# Side-chain replacements in a nanobody against a nucleoside phosphorylase domain protein

The target is a nucleoside phosphorylase domain-containing protein from Thermosulfurimonas: MLLENLVAAGVREVWVWGWCGSLREELSPGTILVPEKALSAEGTSAYYLPGTRALFPEPELVALWKKLLSRVPVRSFSGTVVSTDAPYREDESFRRRFRKQALAVDMECSALFAAAQKLGIKLAAALLVTDRLSPEGHETLPPSVRRKIFETLLPAFRRIMQEGPGPETARAPKTT

The starting binder is a nanobody, numbered sequentially along its chain: EVQLVESGGGLVQAGGSLRLSCVASGITLDDNSMAWYRQPPGNERDWVATIWPEVTNYADSVKGRFTVSRDNAKNTLYLQMNSLEPEDTATYYCWDIERGIWGQGTLVTVSS

Predicted starting complex, target first:
Amino acid sequence: MLLENLVAAGVREVWVWGWCGSLREELSPGTILVPEKALSAEGTSAYYLPGTRALFPEPELVALWKKLLSRVPVRSFSGTVVSTDAPYREDESFRRRFRKQALAVDMECSALFAAAQKLGIKLAAALLVTDRLSPEGHETLPPSVRRKIFETLLPAFRRIMQEGPGPETARAPKTT
Amino acid sequence: EVQLVESGGGLVQAGGSLRLSCVASGITLDDNSMAWYRQPPGNERDWVATIWPEVTNYADSVKGRFTVSRDNAKNTLYLQMNSLEPEDTATYYCWDIERGIWGQGTLVTVSS
């Protein structure tokens, strides 16, 4: 989705759901990562913000993503991702270079963060870990499972924002 | 009517094991995404584990000690709890994520 078209339509806040590959063994498929920073290993971020190698989401939306994820039945982390446009972004050389700097690799976050900053949009992302390379082999989630997780979590997010977590917890609506 | 009923709780010494069951009626668990939660005395509920169609995820505090499984013929979700610690003392609930339906809970008490 082009952020420039959203700005023309008056959109000022964007919540992104996406996928990532794990660079860490503790980050198993089905985990959800909230990026706090994206390292650029792709060309699009330079179009919006030349010379910038680390790109950042809106901190307030990151905090809201973390709050929502803490109230649904998922394992979640926050930290740094690296974004690449290379076809084999998880090859051994790439993984060795970035493993100590980032938890996961994706294809979109650094460019989205750069574009949002340039266009004055508040933007943050949550990324489903869809694959991990381990000594036992390459773990991957089928597209149907990825879709199922998203379709299950979206209604839960809406309910929690309206009613709070669980029937025994009473909470005021989100105000002030 | 969809109903979830947990059982198998009780008193156990630290280091012991229990298996909890969650029997569903009014739904088929084959396709449902289900979770286990627990509520320690005087605290809010905590996520324990989630079973998706092809992947199961665990909270860090229980990983390696707890295992979720499903028996579709009995329409039952299980939580096998090993190496129990006093901090595992809680009421355990199963939860149908999509429908937002909770079971009634089963109490697990782990003594030192």

All structures, and all gains, losses and neutral effects reported here, are computational estimates rather than measurements.

1. With L29I, S33A and N57V applied to the binder, predicted binding is roughly maintained. In CDR2, valine still touches target G30 but cannot make asparagine's hydrogen bond to the target's P29 backbone. The pose shifts, though the CDR1 replacements have little target contact. The starting design remains the baseline, the best design so far.

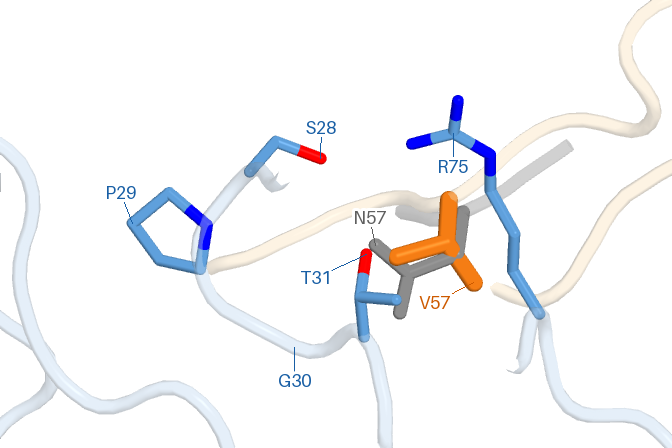
N57V near target P29 and G30, with the old side chain gray, the new one orange and target residues blue. Throughout, dashed lines are the polar contacts of just the one model drawn; a bond that most other predictions lack is treated as absent in the text.

2. For T50L with E98D, predicted binding is greatly weakened relative to the baseline. No reliable pose emerges. Leucine lacks the hydroxyl that lets T50 in CDR2 bond to the target's P73 backbone, and the shorter aspartate in CDR3 may struggle to reach target K148, the salt-bridge partner of E98.

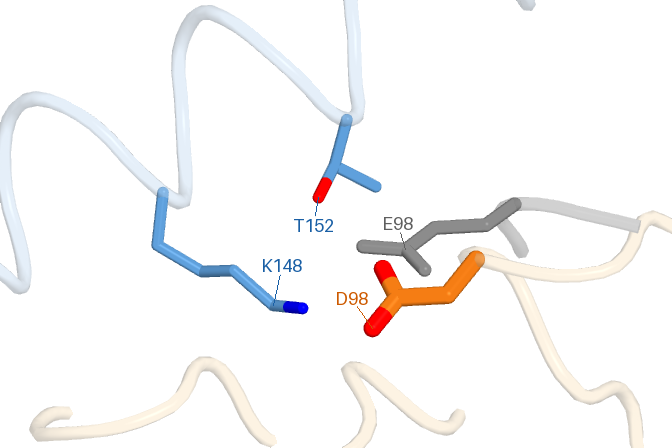
E98D laid onto the baseline pose, near target K148 and T152.

3. The W52I, P53Q, I97M mutant is predicted to grip the target less tightly. Isoleucine keeps tryptophan's contacts with target I149 and T152 but trades L153 for K148, while Q53 and M97 retain their predecessors' partners. The pose shifts and CDR2 leaves target V145 and L141, which may outweigh new hydrogen bonds elsewhere.

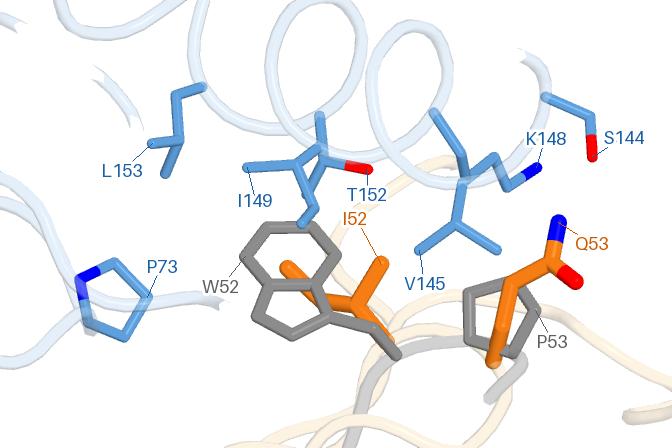
W52I and P53Q near target K148, I149, T152 and L153.

4. If W52L and E54G are introduced, the predicted verdict is improvement. Leucine lies against target V74 and I149, and glycine removes a charged group from beside the nonpolar target V145. The smaller residues may let CDR2 settle better: in the shifted pose, binder P53 reaches target I149 and binder S33 hydrogen-bonds to target T152. This mutant becomes the baseline.

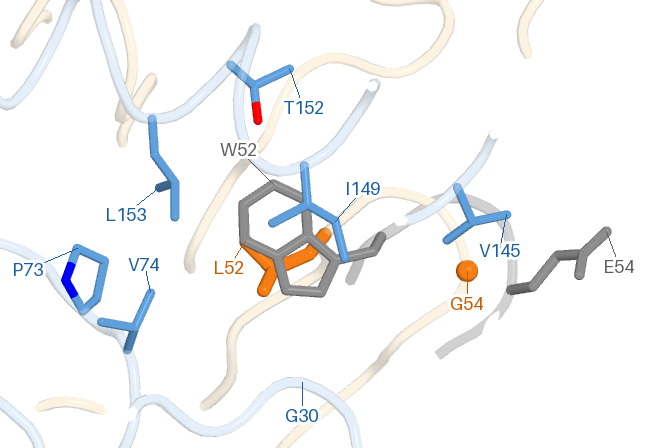
W52L and E54G near target V74, V145 and I149.

5. For W95T with I97L, the computed result is a large loss against the baseline. The complex has no dependable pose. Both original CDR3 residues rest on target P73, and threonine probably cannot replace the broad ring surface that tryptophan offers a proline, although leucine's different branching may also contribute.

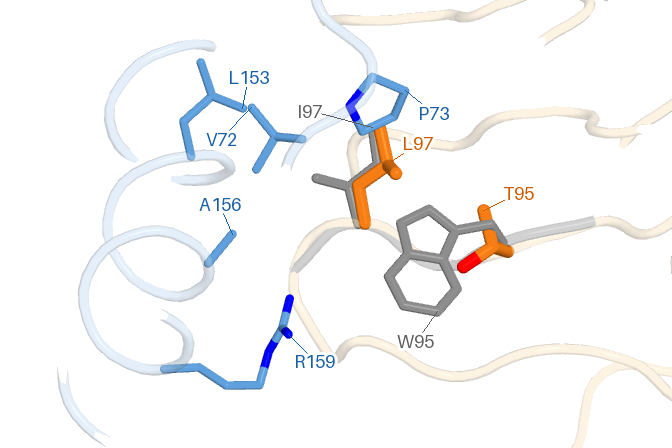
W95T and I97L laid onto the baseline pose, near target V72, P73 and R159.

6. With N32K, N57Q and G100D applied, binding is predicted to be enhanced. Where N57 only grazed target S28, the longer glutamine hydrogen-bonds to the target backbone at G30 and R75. In CDR3, aspartate adds a salt bridge to target R159, which glycine hardly reached. K32 remains peripheral, so the new polar pairings are the likelier cause. All three replacements enter the baseline.

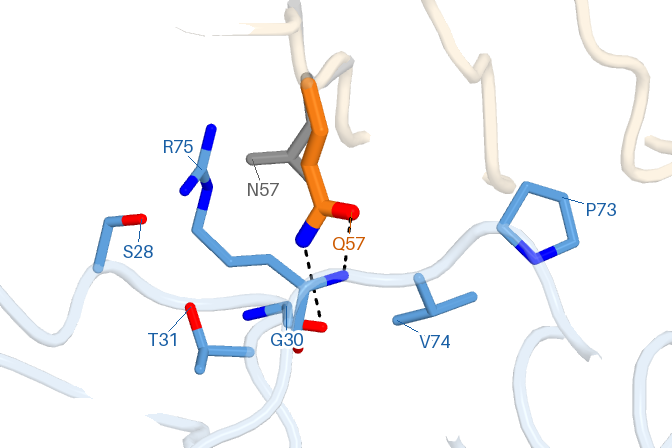
N57Q near target G30 and R75.

7. For Q57I, Y58L and D100S, predicted binding is severely weakened. No credible pose is found. Isoleucine cannot make glutamine's side-chain hydrogen bonds, and serine has no charge to pair with target R159, so the mutant plausibly undoes the preceding gain. Binder Y58 bonds to target R75 through its backbone, leaving leucine's effect unclear.

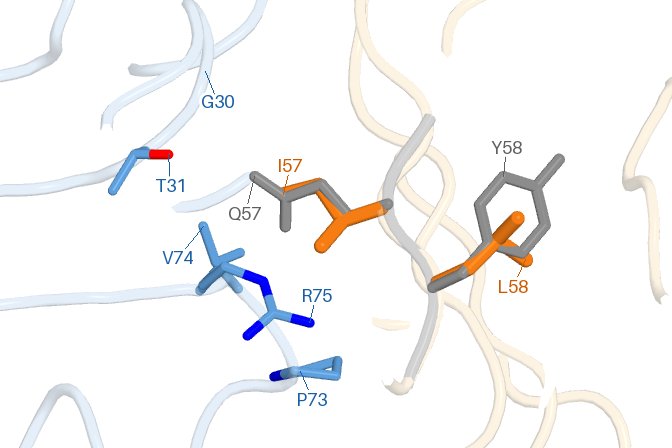
Q57I and Y58L laid onto the baseline pose, near target G30 and R75.

8. The A35P, G54L, D100L mutant is expected to grip much less tightly. P35 still meets target P73, and L54 adds contact with target P142 and V145. However, L100 touches target R159 without a salt bridge, and binder S33 loses its hydrogen bonding to target T152. The added nonpolar contact apparently cannot compensate.

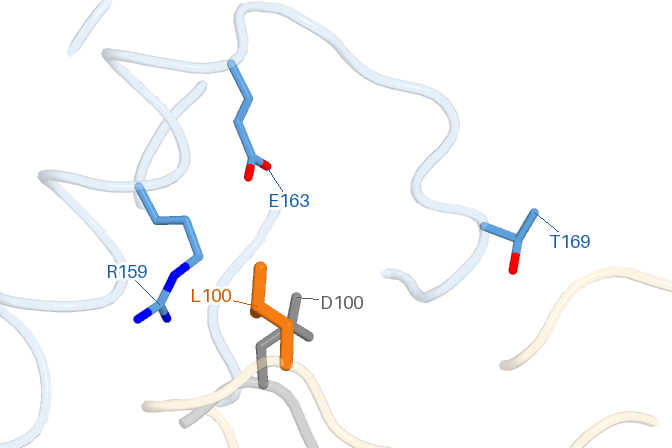
D100L near target R159.

9. If S33E, T50N and E98D are introduced, the predicted verdict is severe impairment. The model gives no trustworthy pose. Glutamate may be too large where S33 sits against target T152. Asparagine may not reproduce threonine's fit on target P73, and aspartate shortens a side chain that now rests on target P155.

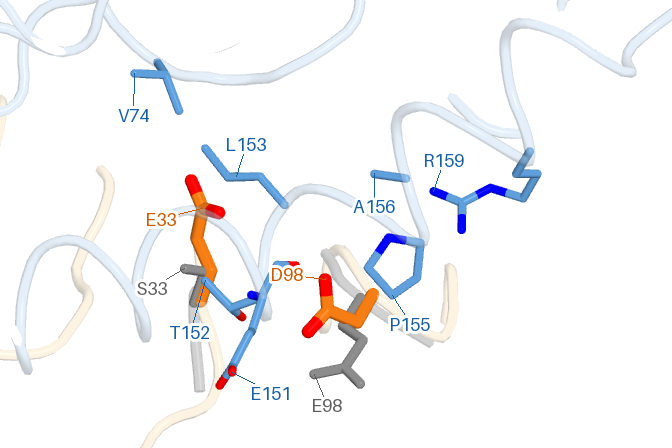
S33E and E98D laid onto the baseline pose, near target T152, P155 and R159.

10. For D30E with S33A, the computed result is a gain over the baseline. Alanine gives up serine's side-chain hydrogen bond to target T152 but keeps the backbone bond and the packing, so the hydroxyl appears dispensable. Binder position 30 has no stable target contact before or after, and the contacts do not explain the gain. Both replacements are carried forward.

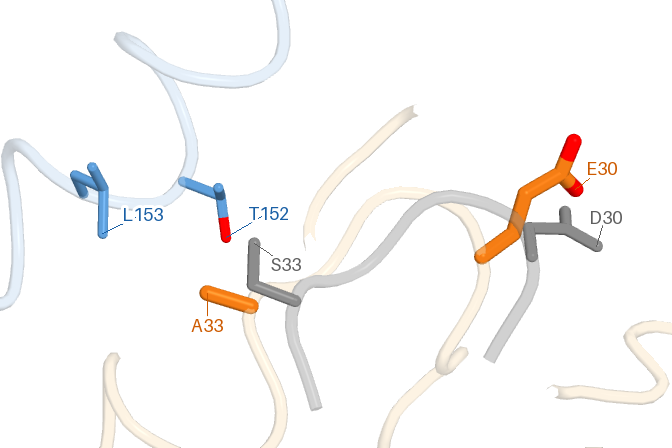
S33A and D30E, with target T152 and L153.

11. With A33Q, P53K and E98F applied, predicted binding is sharply reduced. No pose is well supported. Glutamine may crowd target T152, while lysine replaces a compact proline with a positive charge near target K148. Phenylalanine also adds bulk beside target P155, and these effects cannot be separated.

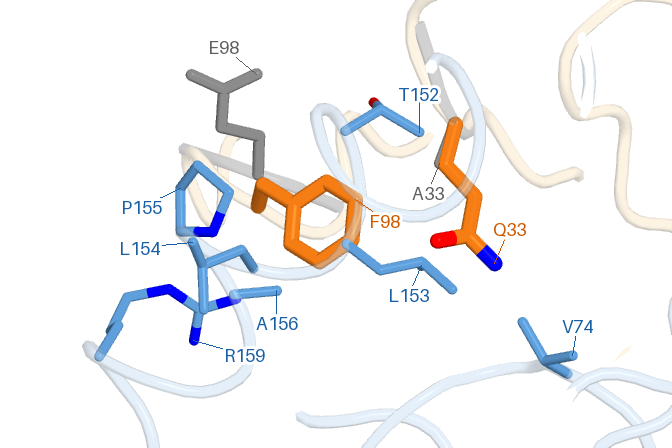
A33Q and E98F laid onto the baseline pose, near target T152 and P155.

12. For D31P, L52P and D100E, predicted binding is far weaker than the baseline's. The binder's placement is uncertain. The prolines remove D31's salt bridge to target K148 and the leucine lying on target V74 and I149, and may distort CDR1 and CDR2. Glutamate preserves the charge facing target R159, though with a longer reach.

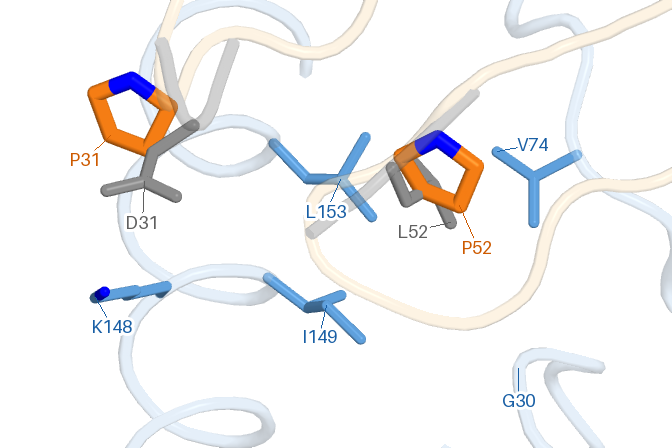
D31P and L52P laid onto the baseline pose, near target V74, K148 and I149.

13. The L52T, V55F, Y58A mutant is predicted to hold the target far more loosely. The smaller, polar threonine leaves target V74 and only brushes I149, probably underfilling this nonpolar patch. F55 adds target P29 to valine's partners, and A58 keeps its backbone bond. The pose shifts, and binder A33 loses its bond to target T152.

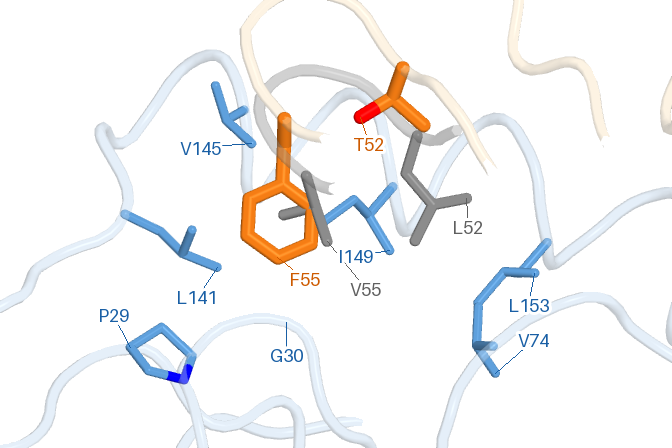
L52T and V55F near target P29, G30, L141 and I149.

14. If D31T, Y58F and R99Y are introduced, the predicted verdict is impairment. Threonine gains a backbone hydrogen bond to target T152 but forfeits aspartate's packing and salt bridge with target K148. Contacts at binder positions 58 and 99 are unchanged, making the lost charge pair the likeliest cause.

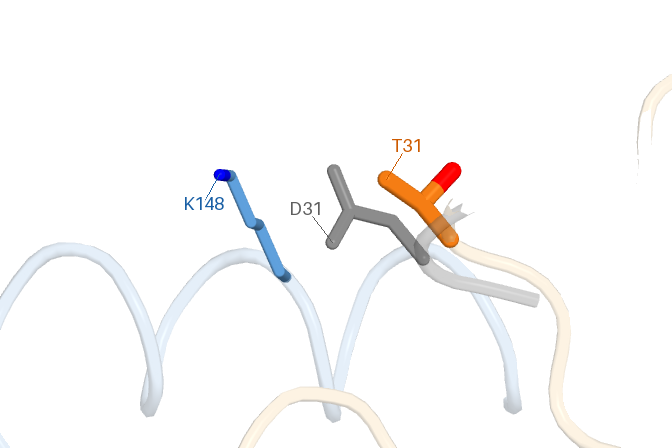
D31T near target K148.

15. For A33G, G54S and I97V, the computed result is a loss against the baseline. Without alanine's methyl group, binder position 33 scarcely meets target T152 and loses its backbone bond. S54 touches target V145 and V97 keeps isoleucine's contacts, but binder L52 and P53 each lose partners, suggesting poorer seating of CDR2.

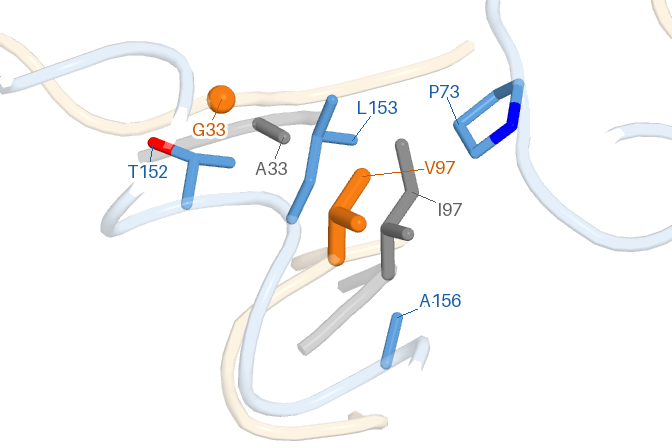
A33G and I97V near target P73 and T152.

16. With L52F and I97L applied, predicted binding is strongly reduced. Phenylalanine adds contact with target T152 and L153, and L97 with target V72 and A156. Yet the bond from binder A33 to target T152 disappears, as does the salt bridge from binder E44 to target R171. The new shapes may displace their neighbors.

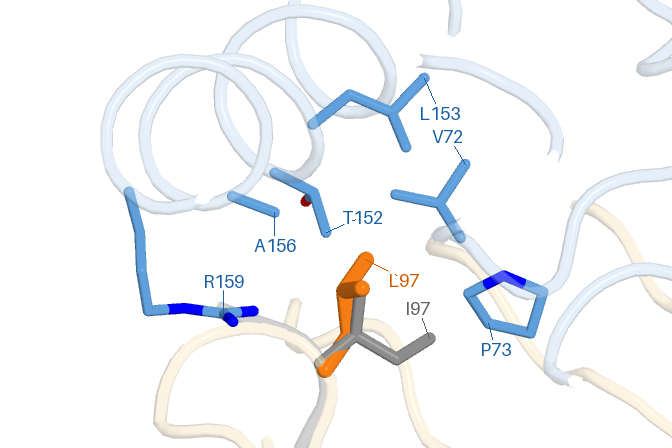
I97L near target V72, P73 and A156.

17. For K32E with G54K, predicted binding is weakened. Binder position 32 stays at the margin despite its reversed charge. Lysine brings a charged side chain against the nonpolar target V145, and neighboring binder P53 leaves target T152, hinting that CDR2 fits better with glycine.

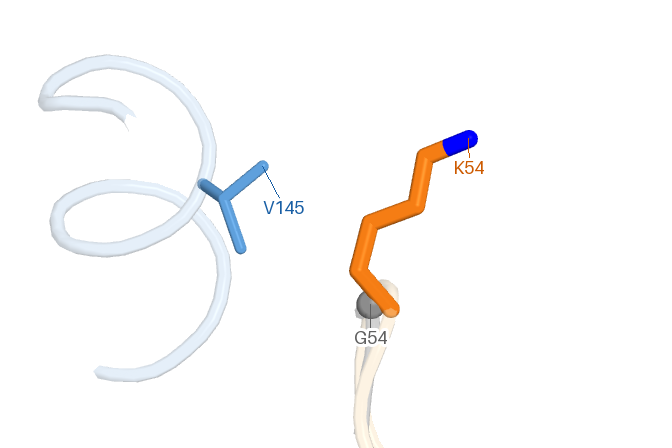
G54K near target V145.

18. The L52I, G54L mutant is expected to grip the target much less tightly. Isoleucine, branched closer to the backbone, keeps target I149 but misses V74. L54 meets target V145, while binder P53 loses target I149 and T152 and binder A33 loses its backbone bond. Either replacement could be unseating the loop.

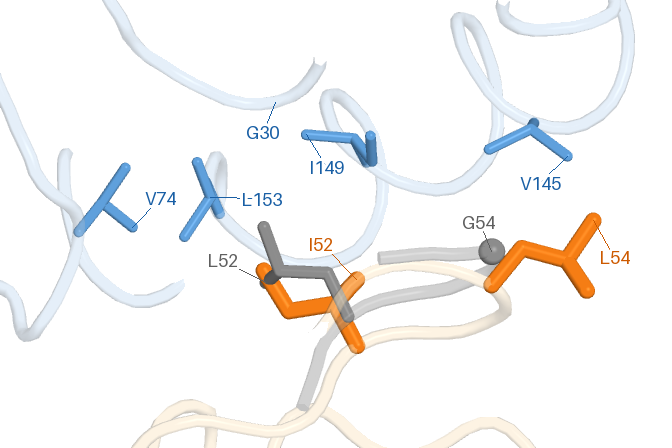
L52I and G54L near target V74, V145 and I149.

The best design overall is mutant 10, which carries D30E, N32K, S33A, W52L, E54G, N57Q and G100D. It has a confidently modelled interface and is predicted to bind far better than the starting nanobody.

Final sequence: EVQLVESGGGLVQAGGSLRLSCVASGITLEDKAMAWYRQPPGNERDWVATILPGVTQYADSVKGRFTVSRDNAKNTLYLQMNSLEPEDTATYYCWDIERDIWGQGTLVTVSS

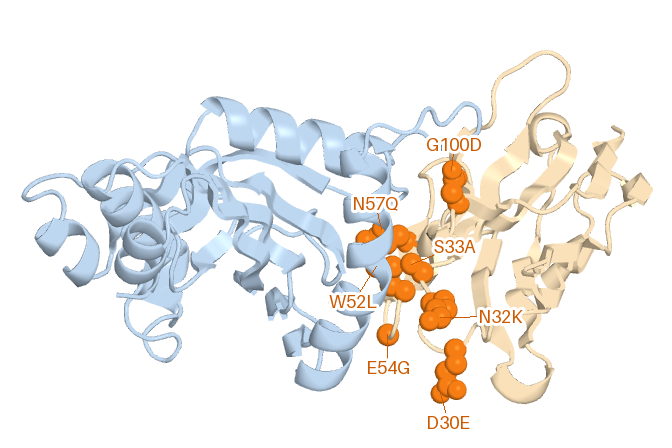
The final complex, with the target pale blue, the binder pale orange and side chains that differ from the start as orange spheres.

The predictions favor a binder that surrounds target P73 with the aromatic Y37, W47 and W95, supported by A35, T50 and I97, with T50 also bonding to the target backbone. Along the target helix bearing I149 and T152, they favor compact residues: alanine at binder position 33, leucine at 52, proline at 53 and glycine at 54. Around this core, binder Q57 bonds to the target backbone at G30 and R75, and the binder's acidic D31, E44, D60 and D100 pair with target K148, R171, R75 and R159, respectively.

The predictions disfavor long side chains at binder position 33, any of the tested side chains at 54, the tested alternatives to L52 and I97, and removal of the acids at 31 and 100. Because replacements were always combined, these individual preferences remain inferences. Added nonpolar contact repeatedly fails to improve predicted binding when existing hydrogen bonds or salt bridges are lost.